Scientist: The surface this nanobody covers is a patch of loops and short strands, with aromatic, polar and charged side chains, on a Kazal-like domain-containing protein from Bradyrhizobium. Numbering runs sequentially along each chain, without an antibody scheme.

The target: MRKGLFVAITFALGLATMLPGSAGAVGPGRTCGGIAGITCNAGLYCDFPAGQCGRFDMTGVCRRKPTICRRIYMPVCGCNDHTFGNDCERQAAGVSLLHQGRCWFQ

The starting nanobody: QVQLVESGGRLVQTGGSLRLSCAASGDTSSIILAGWFRQAPGKEREFVAAIKWNSGKTYYADSVAGRFTISRDNAKNTVALQMNSLKPEDTAIYYCAAIALLSGTDEEEYWGQGTQVTVSS

Backbone model:
Amino acid sequence: MRKGLFVAITFALGLATMLPGSAGAVGPGRTCGGIAGITCNAGLYCDFPAGQCGRFDMTGVCRRKPTICRRIYMPVCGCNDHTFGNDCERQAAGVSLLHQGRCWFQ
Amino acid sequence: QVQLVESGGRLVQTGGSLRLSCAASGDTSSIILAGWFRQAPGKEREFVAAIKWNSGKTYYADSVAGRFTISRDNAKNTVALQMNSLKPEDTAIYYCAAIALLSGTDEEEYWGQGTQVTVSS
């Protein structure tokens, strides 16, 4: 009669937690990211299009991380706002490209 | 192609405020990053502030953090720099810059012609 009636509000809280990405990880060349939050298999990373950095349900492509990089200085800016010495080093870190050249804020 | 035109630079006294504006035209839907740089006489051009176009995330050089605010107006394709608590050390030519992803795969960096800001004591 008196009090338990208002516990029904907890129903609304459950809906927000039903979407955590449990999608299975996918292999090289497969689509990742998006609304479903698809991840890549171990040793791969989700490589989003330049400048997009996974914003707005964007999808990327799973790519292998290189293990050896040449010592060539051709800097790029990663989506984590870090300047990498070259594009290979960005890929080895598993970070999508923001733009060519050094990050403006370094 | 993107074209950038700055405006708003002038003489102000120490402690004053000034708002710079940068009008972008052309293929503005392809912009991914925009910002402001400055160059004082005899010095190298230095970063001042930037804004990521899609996320709106902002970045500031340590020398201007807390005094300057970068913003954008998508309806008018403008990027603004609100400068408060101005110091003589802020005297420089201020340049608007943008990075755009044009048709195909090419990134291009675009620069305006600059606007002079002079802060007197």

How do they fit together?

Colleague: Every structure and every shift in binding here comes from computation, with nothing measured. The target's W104 lies against binder L33, F37, F47, A97, I99 and E109, and the neighbouring target F105 against binder F47, A50 and Y59. Target D81 forms salt bridges with K52 and K57 in CDR2 and a hydrogen bond with Y59. CDR3 also reaches target A50, H99 and Q100.

Scientist: The first trial is G104→Y, in the binder's CDR3. What happens?

Colleague: It is predicted to be tolerated, with no real gain. Neither glycine nor tyrosine keeps a steady contact with the target, so the added ring seems to contribute little. The starting design remains the incumbent.

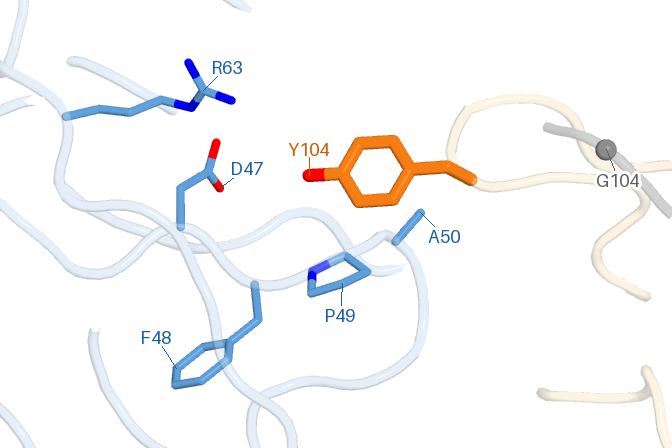
G104→Y near target D47, F48, P49, A50 and R63, with the old binder laid onto the new pose, the old side chain gray, the new one orange and target residues blue. Here and below, any dashes link polar atoms that lie close in one sampled model; only those that persist from model to model count as bonds in the text.

Scientist: What about A97→Y, at the base of CDR3?

Colleague: It ranks far worse and is dropped. The alanine's methyl group rests on target W104, whereas the tyrosine variant has no reliable predicted pose. There is probably no room for a ring so close to the tryptophan.

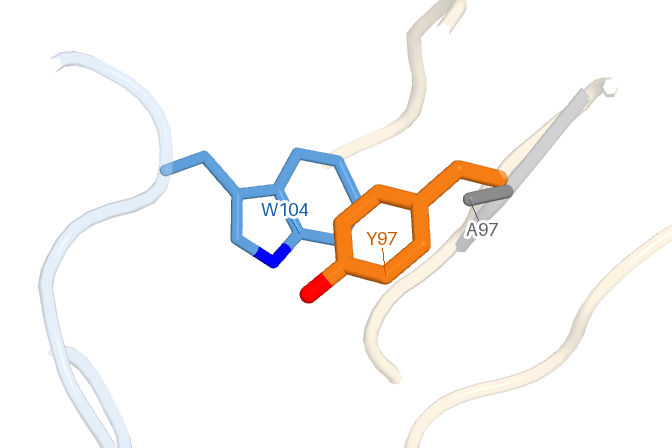
A97→Y beside target W104, with the variant laid onto the earlier design's pose.

Scientist: And L101→I, further along that loop?

Colleague: That outperforms the start in silico and becomes the incumbent. Leucine packed against target A50, while isoleucine only grazes it, and binder E109 loses its packing on target W104. The contacts don't explain the gain, though branching nearer the backbone might favor a useful loop shape.

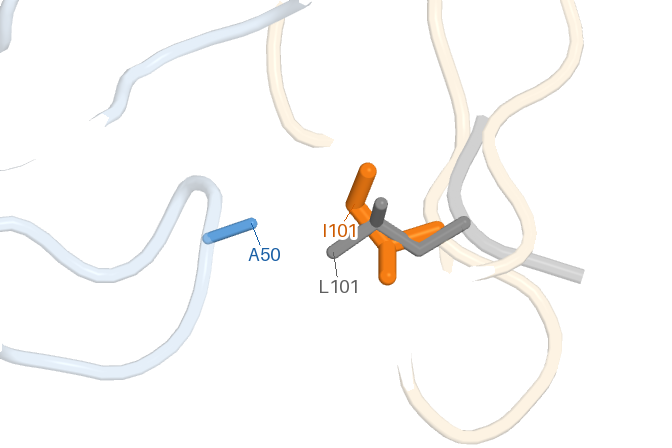
L101→I beside target A50.

Scientist: How does E107→A in CDR3 fare?

Colleague: Predicted affinity falls, so the glutamate stays. It lay against target H99 and Q100 and hydrogen-bonded to the Q100 backbone. Alanine scarcely reaches either and has no polar group for that bond, a plausible cause of the drop. Binder K52 also loses a bond to the backbone of target C79, although E109 regains its packing on target W104.

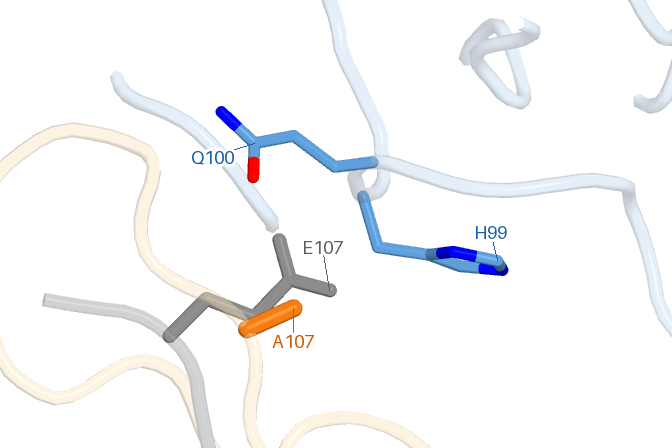
E107→A beside target H99 and Q100.

Scientist: What does E109→L do, near the end of CDR3?

Colleague: It ranks about level with the incumbent and isn't kept. Leucine packs on target W104, which the glutamate only brushed, and binder N54 gains a hydrogen bond to target Q52. Extra hydrophobic contact on this side of the tryptophan apparently brings little.

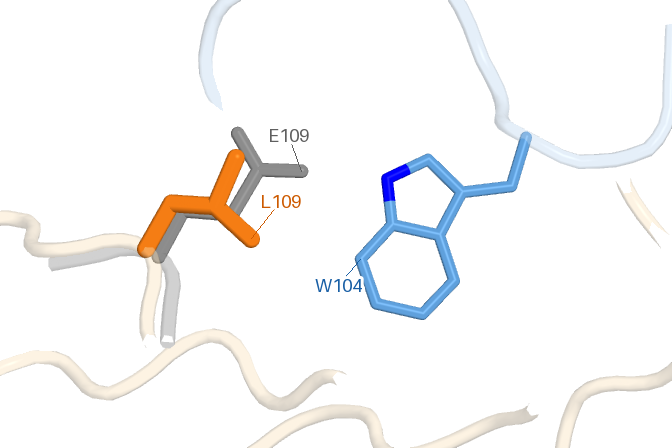
E109→L beside target W104.

Scientist: Next is E107→T.

Colleague: This swap is expected to enhance affinity, and it is carried forward. Threonine gives up glutamate's packing on target Q100, but still lies against target H99, and its hydroxyl keeps the bond to the Q100 backbone. Binder T105 now packs on target L97 and bonds through its backbone to Q100, and E109 packs on target W104. The I32 contact with target L98 and the K52 bond to target C79 are lost. Given the alanine result, I infer that the polar bond matters, and that a shorter residue may let the loop settle closer.

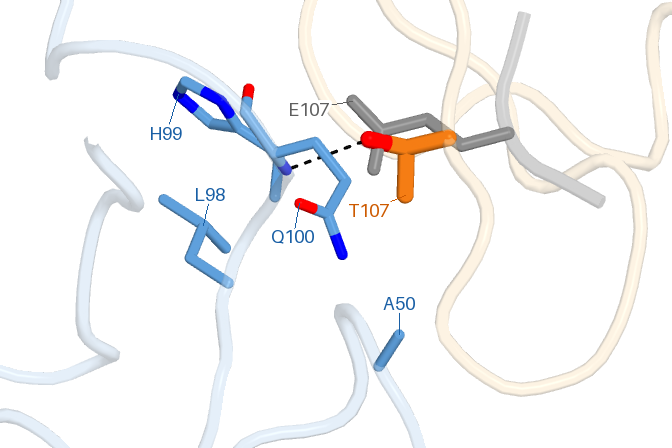
E107→T among target A50, L98, H99 and Q100.

Scientist: What does G104→Y do on this new incumbent?

Colleague: Predicted affinity is essentially unchanged, and glycine stays. Where glycine skimmed target A50, tyrosine packs on target P49 and makes a backbone-to-backbone hydrogen bond with A50. Binder D106 and T107 gain bonds to target Q100. However, Y59 stops packing on target D81 and T105 leaves target L97, so gains and losses may cancel.

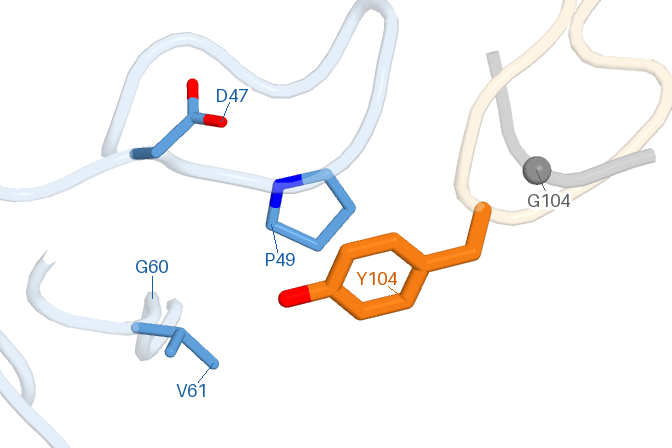
G104→Y near target D47, P49, G60 and V61.

Scientist: Now a combination across CDR1 and CDR2: I32→V + G35→N + Y59→G.

Colleague: It underperforms badly in silico and is discarded. No dependable pose emerges. In the incumbent, I32 packs on target G51, G35 just reaches target W104, and Y59 bonds to target D81 while lying against D81 and F105. Removing the tyrosine's ring and hydroxyl could be costly, as could crowding the tryptophan with asparagine, but the swaps can't be separated.

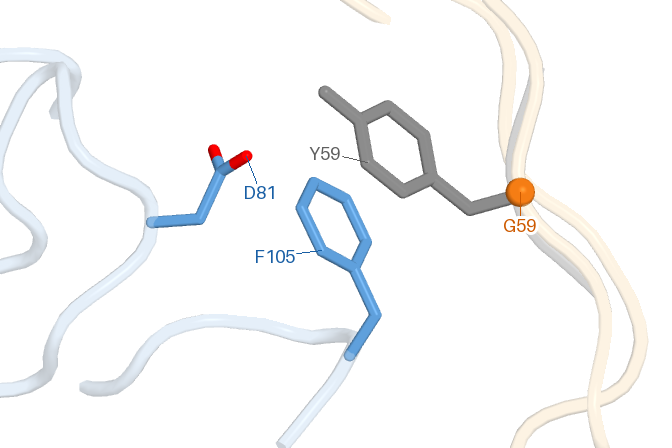
Y59→G beside target D81 and F105, with the variant laid onto the earlier design's pose.

Scientist: And A34→Y + K52→F + Y59→W, in the same loops?

Colleague: That set ranks worse, so the incumbent stands. Binder residue 34 hardly touches target W104 either way. F52 packs on target R55, L98 and F105, but cannot make lysine's salt bridge to target D81. W59 keeps the F105 contact and loses those with D81. Binder I101 and T107 add packing on target A50 and Q100. My reading is that more packing doesn't make up for depriving the aspartate of polar partners, though no single swap can be blamed.

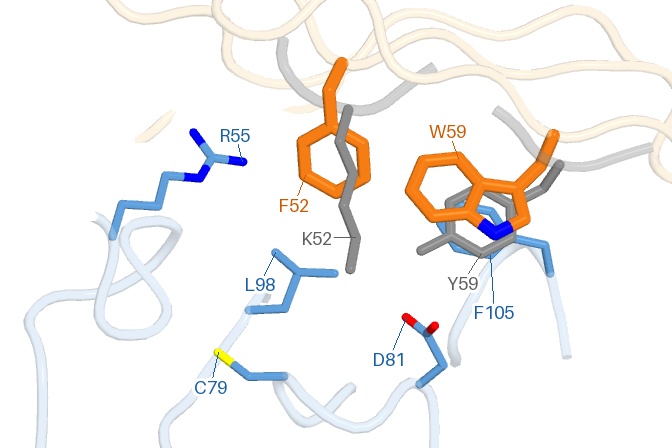
K52→F + Y59→W among target R55, C79, D81, L98 and F105.

Scientist: What about L33→R + N54→L + E109→D, one swap in each CDR?

Colleague: Together they are expected to reduce affinity, and none is kept. L33 packed on target W104 and F105. Arginine keeps W104, exchanges F105 for target L98 and forms a salt bridge with target D81, while binder Y59 loses its hold on that aspartate. L54 packs on target R55 and F56, where asparagine made only glancing contact near R55. The shorter D109 no longer steadily reaches target W104, and T105 leaves target L97. The new salt bridge may simply displace an existing partner, but the cause isn't isolated.

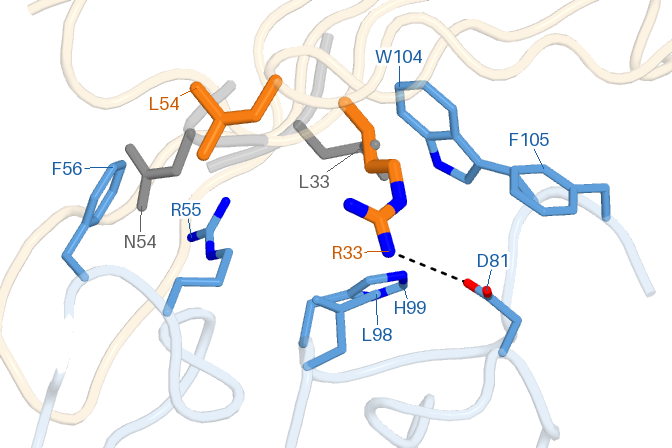
L33→R + N54→L among target R55, F56, D81, L98, H99, W104 and F105.

Scientist: Then I32→N + I99→F + T105→L, in CDR1 and CDR3?

Colleague: They are predicted to be severely damaging and are set aside. The complex can't be placed with confidence, so only the old contacts are known: I32 on target G51, I99 on target H99 and W104, and T105 on target L97, with a backbone bond to Q100. Making position 32 polar or enlarging either CDR3 residue could upset that fit.

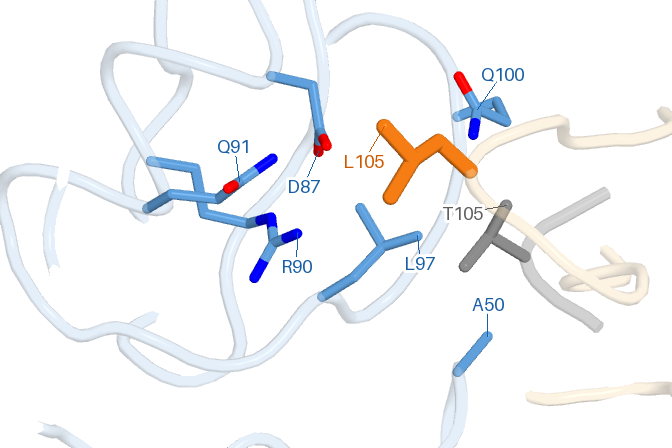
T105→L near target A50, L97 and Q100, with the variant laid onto the earlier design's pose.

Scientist: How does L33→F do alone, in CDR1?

Colleague: Predicted affinity falls sharply, and leucine stays. Phenylalanine packs on the same target residues, W104 and F105. Binder T105 loses target L97, while T107 and E109 gain hydrogen bonds to target Q100 and W104. Those changes don't explain so large a drop. Perhaps the larger, rigid ring fits poorly against the target's aromatic pair.

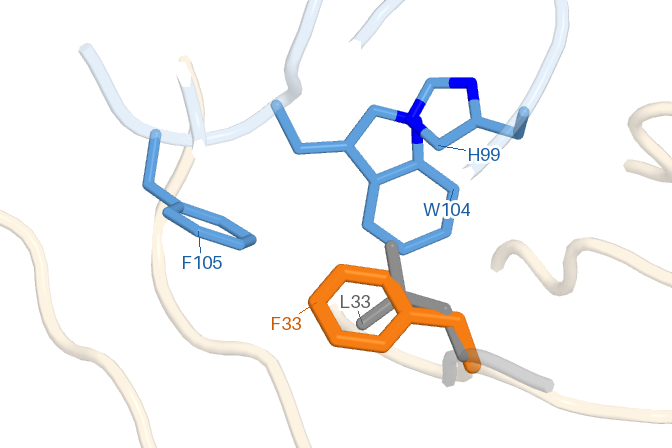
L33→F beside target H99, W104 and F105.

Scientist: And I32→E + I99→F + G104→I, again in CDR1 and CDR3?

Colleague: This ranks far below the incumbent and is dropped. Without a trustworthy pose, I can't say what replaces the contacts of I32 with target G51, I99 with target H99 and W104, or G104 with target A50, which was faint. Both sets containing I99→F lose their pose, but both also put a polar residue at binder position 32, so either could be responsible.

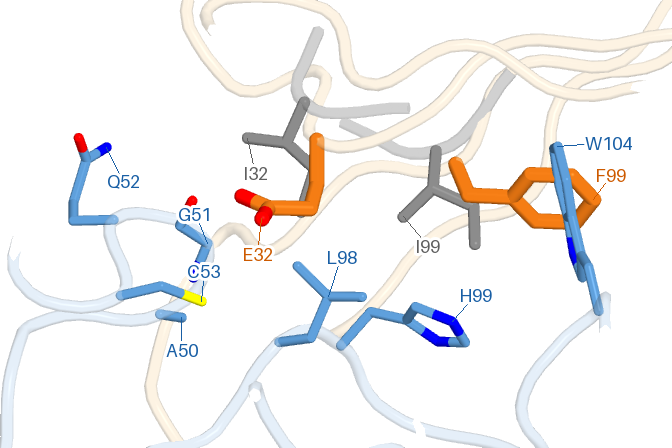
I32→E + I99→F near target G51, L98, H99 and W104, with the variant laid onto the earlier design's pose.

Scientist: What about I99→H by itself?

Colleague: It is predicted to be tolerated, ranking about the same, and isn't adopted. Histidine keeps isoleucine's packing on target H99 and W104 and adds hydrogen bonds to both. Binder A50 and E109 gain contacts with that tryptophan, and T107 a backbone bond to target Q100, but T105 loses target L97 and Q100. A ring evidently can fit here, though the cost of burying polar atoms may offset the new bonds.

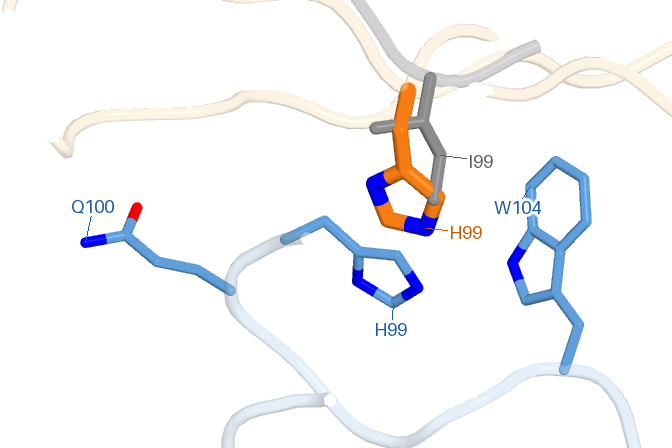
I99→H beside target H99, Q100 and W104.

Scientist: Now I99→H + I101→R + G104→Y, all in CDR3.

Colleague: The combination is predicted to be advantageous and becomes the incumbent. Binder H99 again packs on and bonds to target H99 and W104. R101 packs on target A50, which isoleucine only grazed, and makes no salt bridge. Unlike the glycine, Y104 lies against target F48 and P49, bonds through its hydroxyl to the backbones of target D47 and V61, and pairs its own backbone with that of target A50. Binder I32, A50 and D106 gain contacts with target L98, W104 and Q100 respectively, while T105 and E109 lose packing.

Histidine and tyrosine were each neutral alone, and arginine has no trial of its own. It may help seat the tyrosine, but the credit belongs to the set.

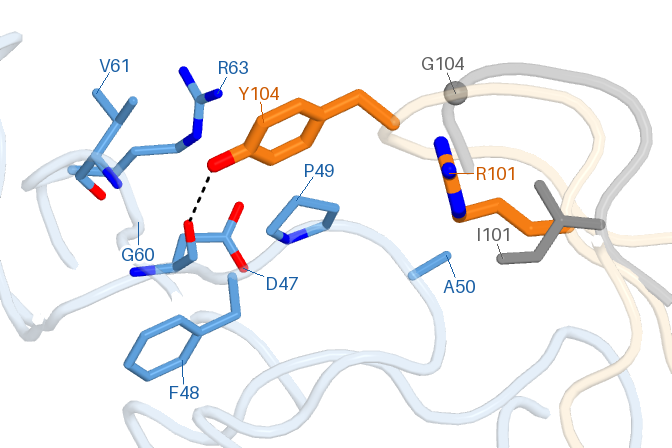
G104→Y + I101→R among target D47, F48, P49, A50, G60, V61 and R63.

Scientist: What does L33→I do in CDR1?

Colleague: The ranking hardly moves, and leucine is retained. Isoleucine packs on target W104 and F105 just as leucine does. Set beside the phenylalanine result, this suggests that the site accepts different branching more readily than extra bulk.

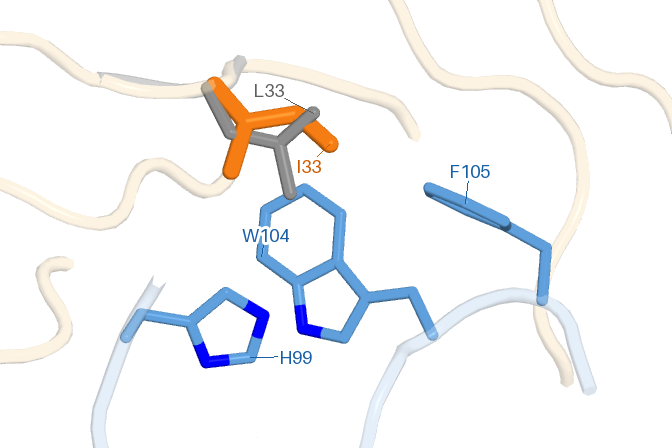
L33→I beside target H99, W104 and F105.

Scientist: And T107→S in CDR3?

Colleague: Predicted affinity holds about steady, so threonine stays. Serine still packs on target H99 and bonds to the backbone of target Q100. The bonds to Q100's side chain from this residue's backbone and from binder D106 disappear, while E109 packs on target W104 again. The hydroxyl seems to matter more than threonine's methyl group.

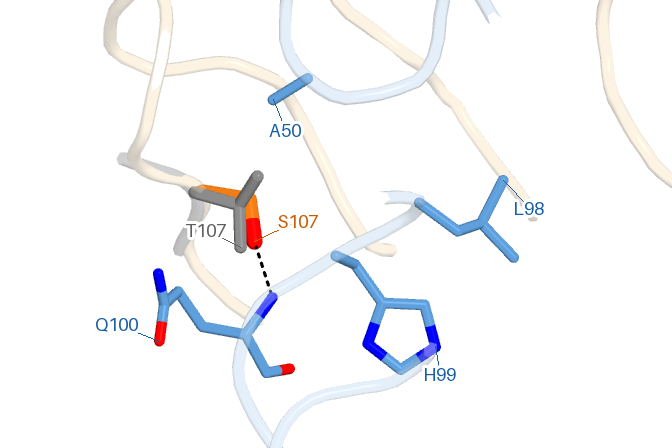
T107→S among target A50, L98, H99 and Q100.

Scientist: What about its neighbour, D106→E?

Colleague: It performs much like the incumbent in silico and isn't kept. Aspartate hydrogen-bonds to target Q100, whereas the longer glutamate only brushes Q100 and target A50. That bond appears dispensable, as the serine trial also suggested.

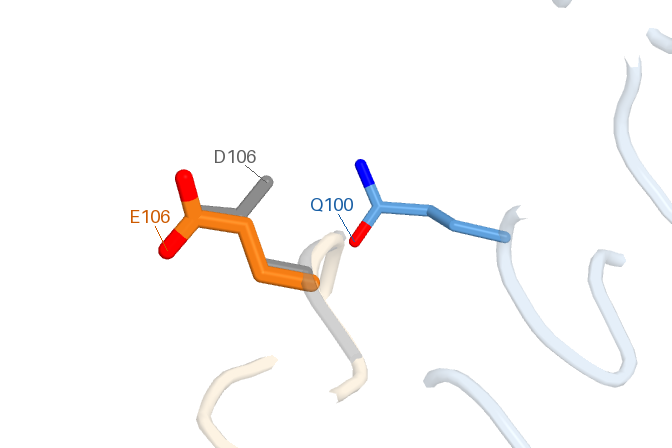
D106→E beside target Q100.

Scientist: Which design comes out best overall?

Colleague: The one carrying I99→H + L101→R + G104→Y + E107→T, with position 101 changed by way of isoleucine. It ranks far better than the start, and its interface is predicted with confidence.

Its sequence: QVQLVESGGRLVQTGGSLRLSCAASGDTSSIILAGWFRQAPGKEREFVAAIKWNSGKTYYADSVAGRFTISRDNAKNTVALQMNSLKPEDTAIYYCAAHARLSYTDTEEYWGQGTQVTVSS

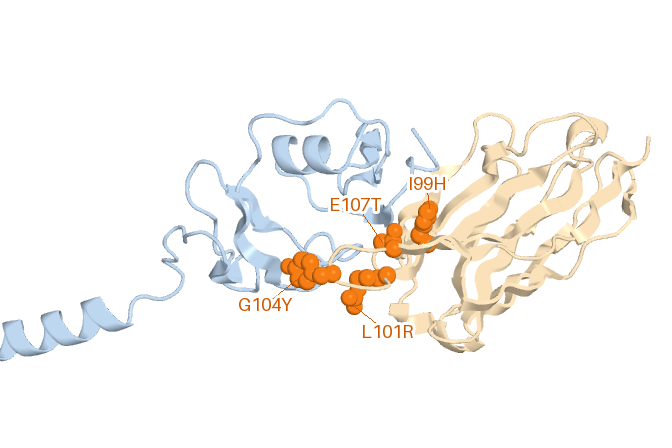
The whole final complex, with the target pale blue, the binder pale orange and the side chains that differ from the start as orange spheres.

Scientist: So what does this target want from a binder?

Colleague: The predictions favor a close fit around target W104 and F105, supplied by binder L33, F37, F47, A50, Y59, A97 and H99. They favor keeping position 97 small and 33 leucine or isoleucine. Target D81 appears to want polar partners, lysine at binder 52 and tyrosine at 59, though those were only changed in combinations.

In CDR3, they favor a short side chain with a hydroxyl at 107, reaching the backbone of target Q100. They also favor H99, R101 and Y104 as a set, with the tyrosine lying along the target stretch from D47 to A50. Binder positions 106 and 109 seem more forgiving.

The predictions argue against tyrosine at 97, phenylalanine at 33 and alanine at 107. Less certainly, they also disfavor trading the D81 bonds for aromatic packing, or pairing a polar residue at 32 with phenylalanine at 99.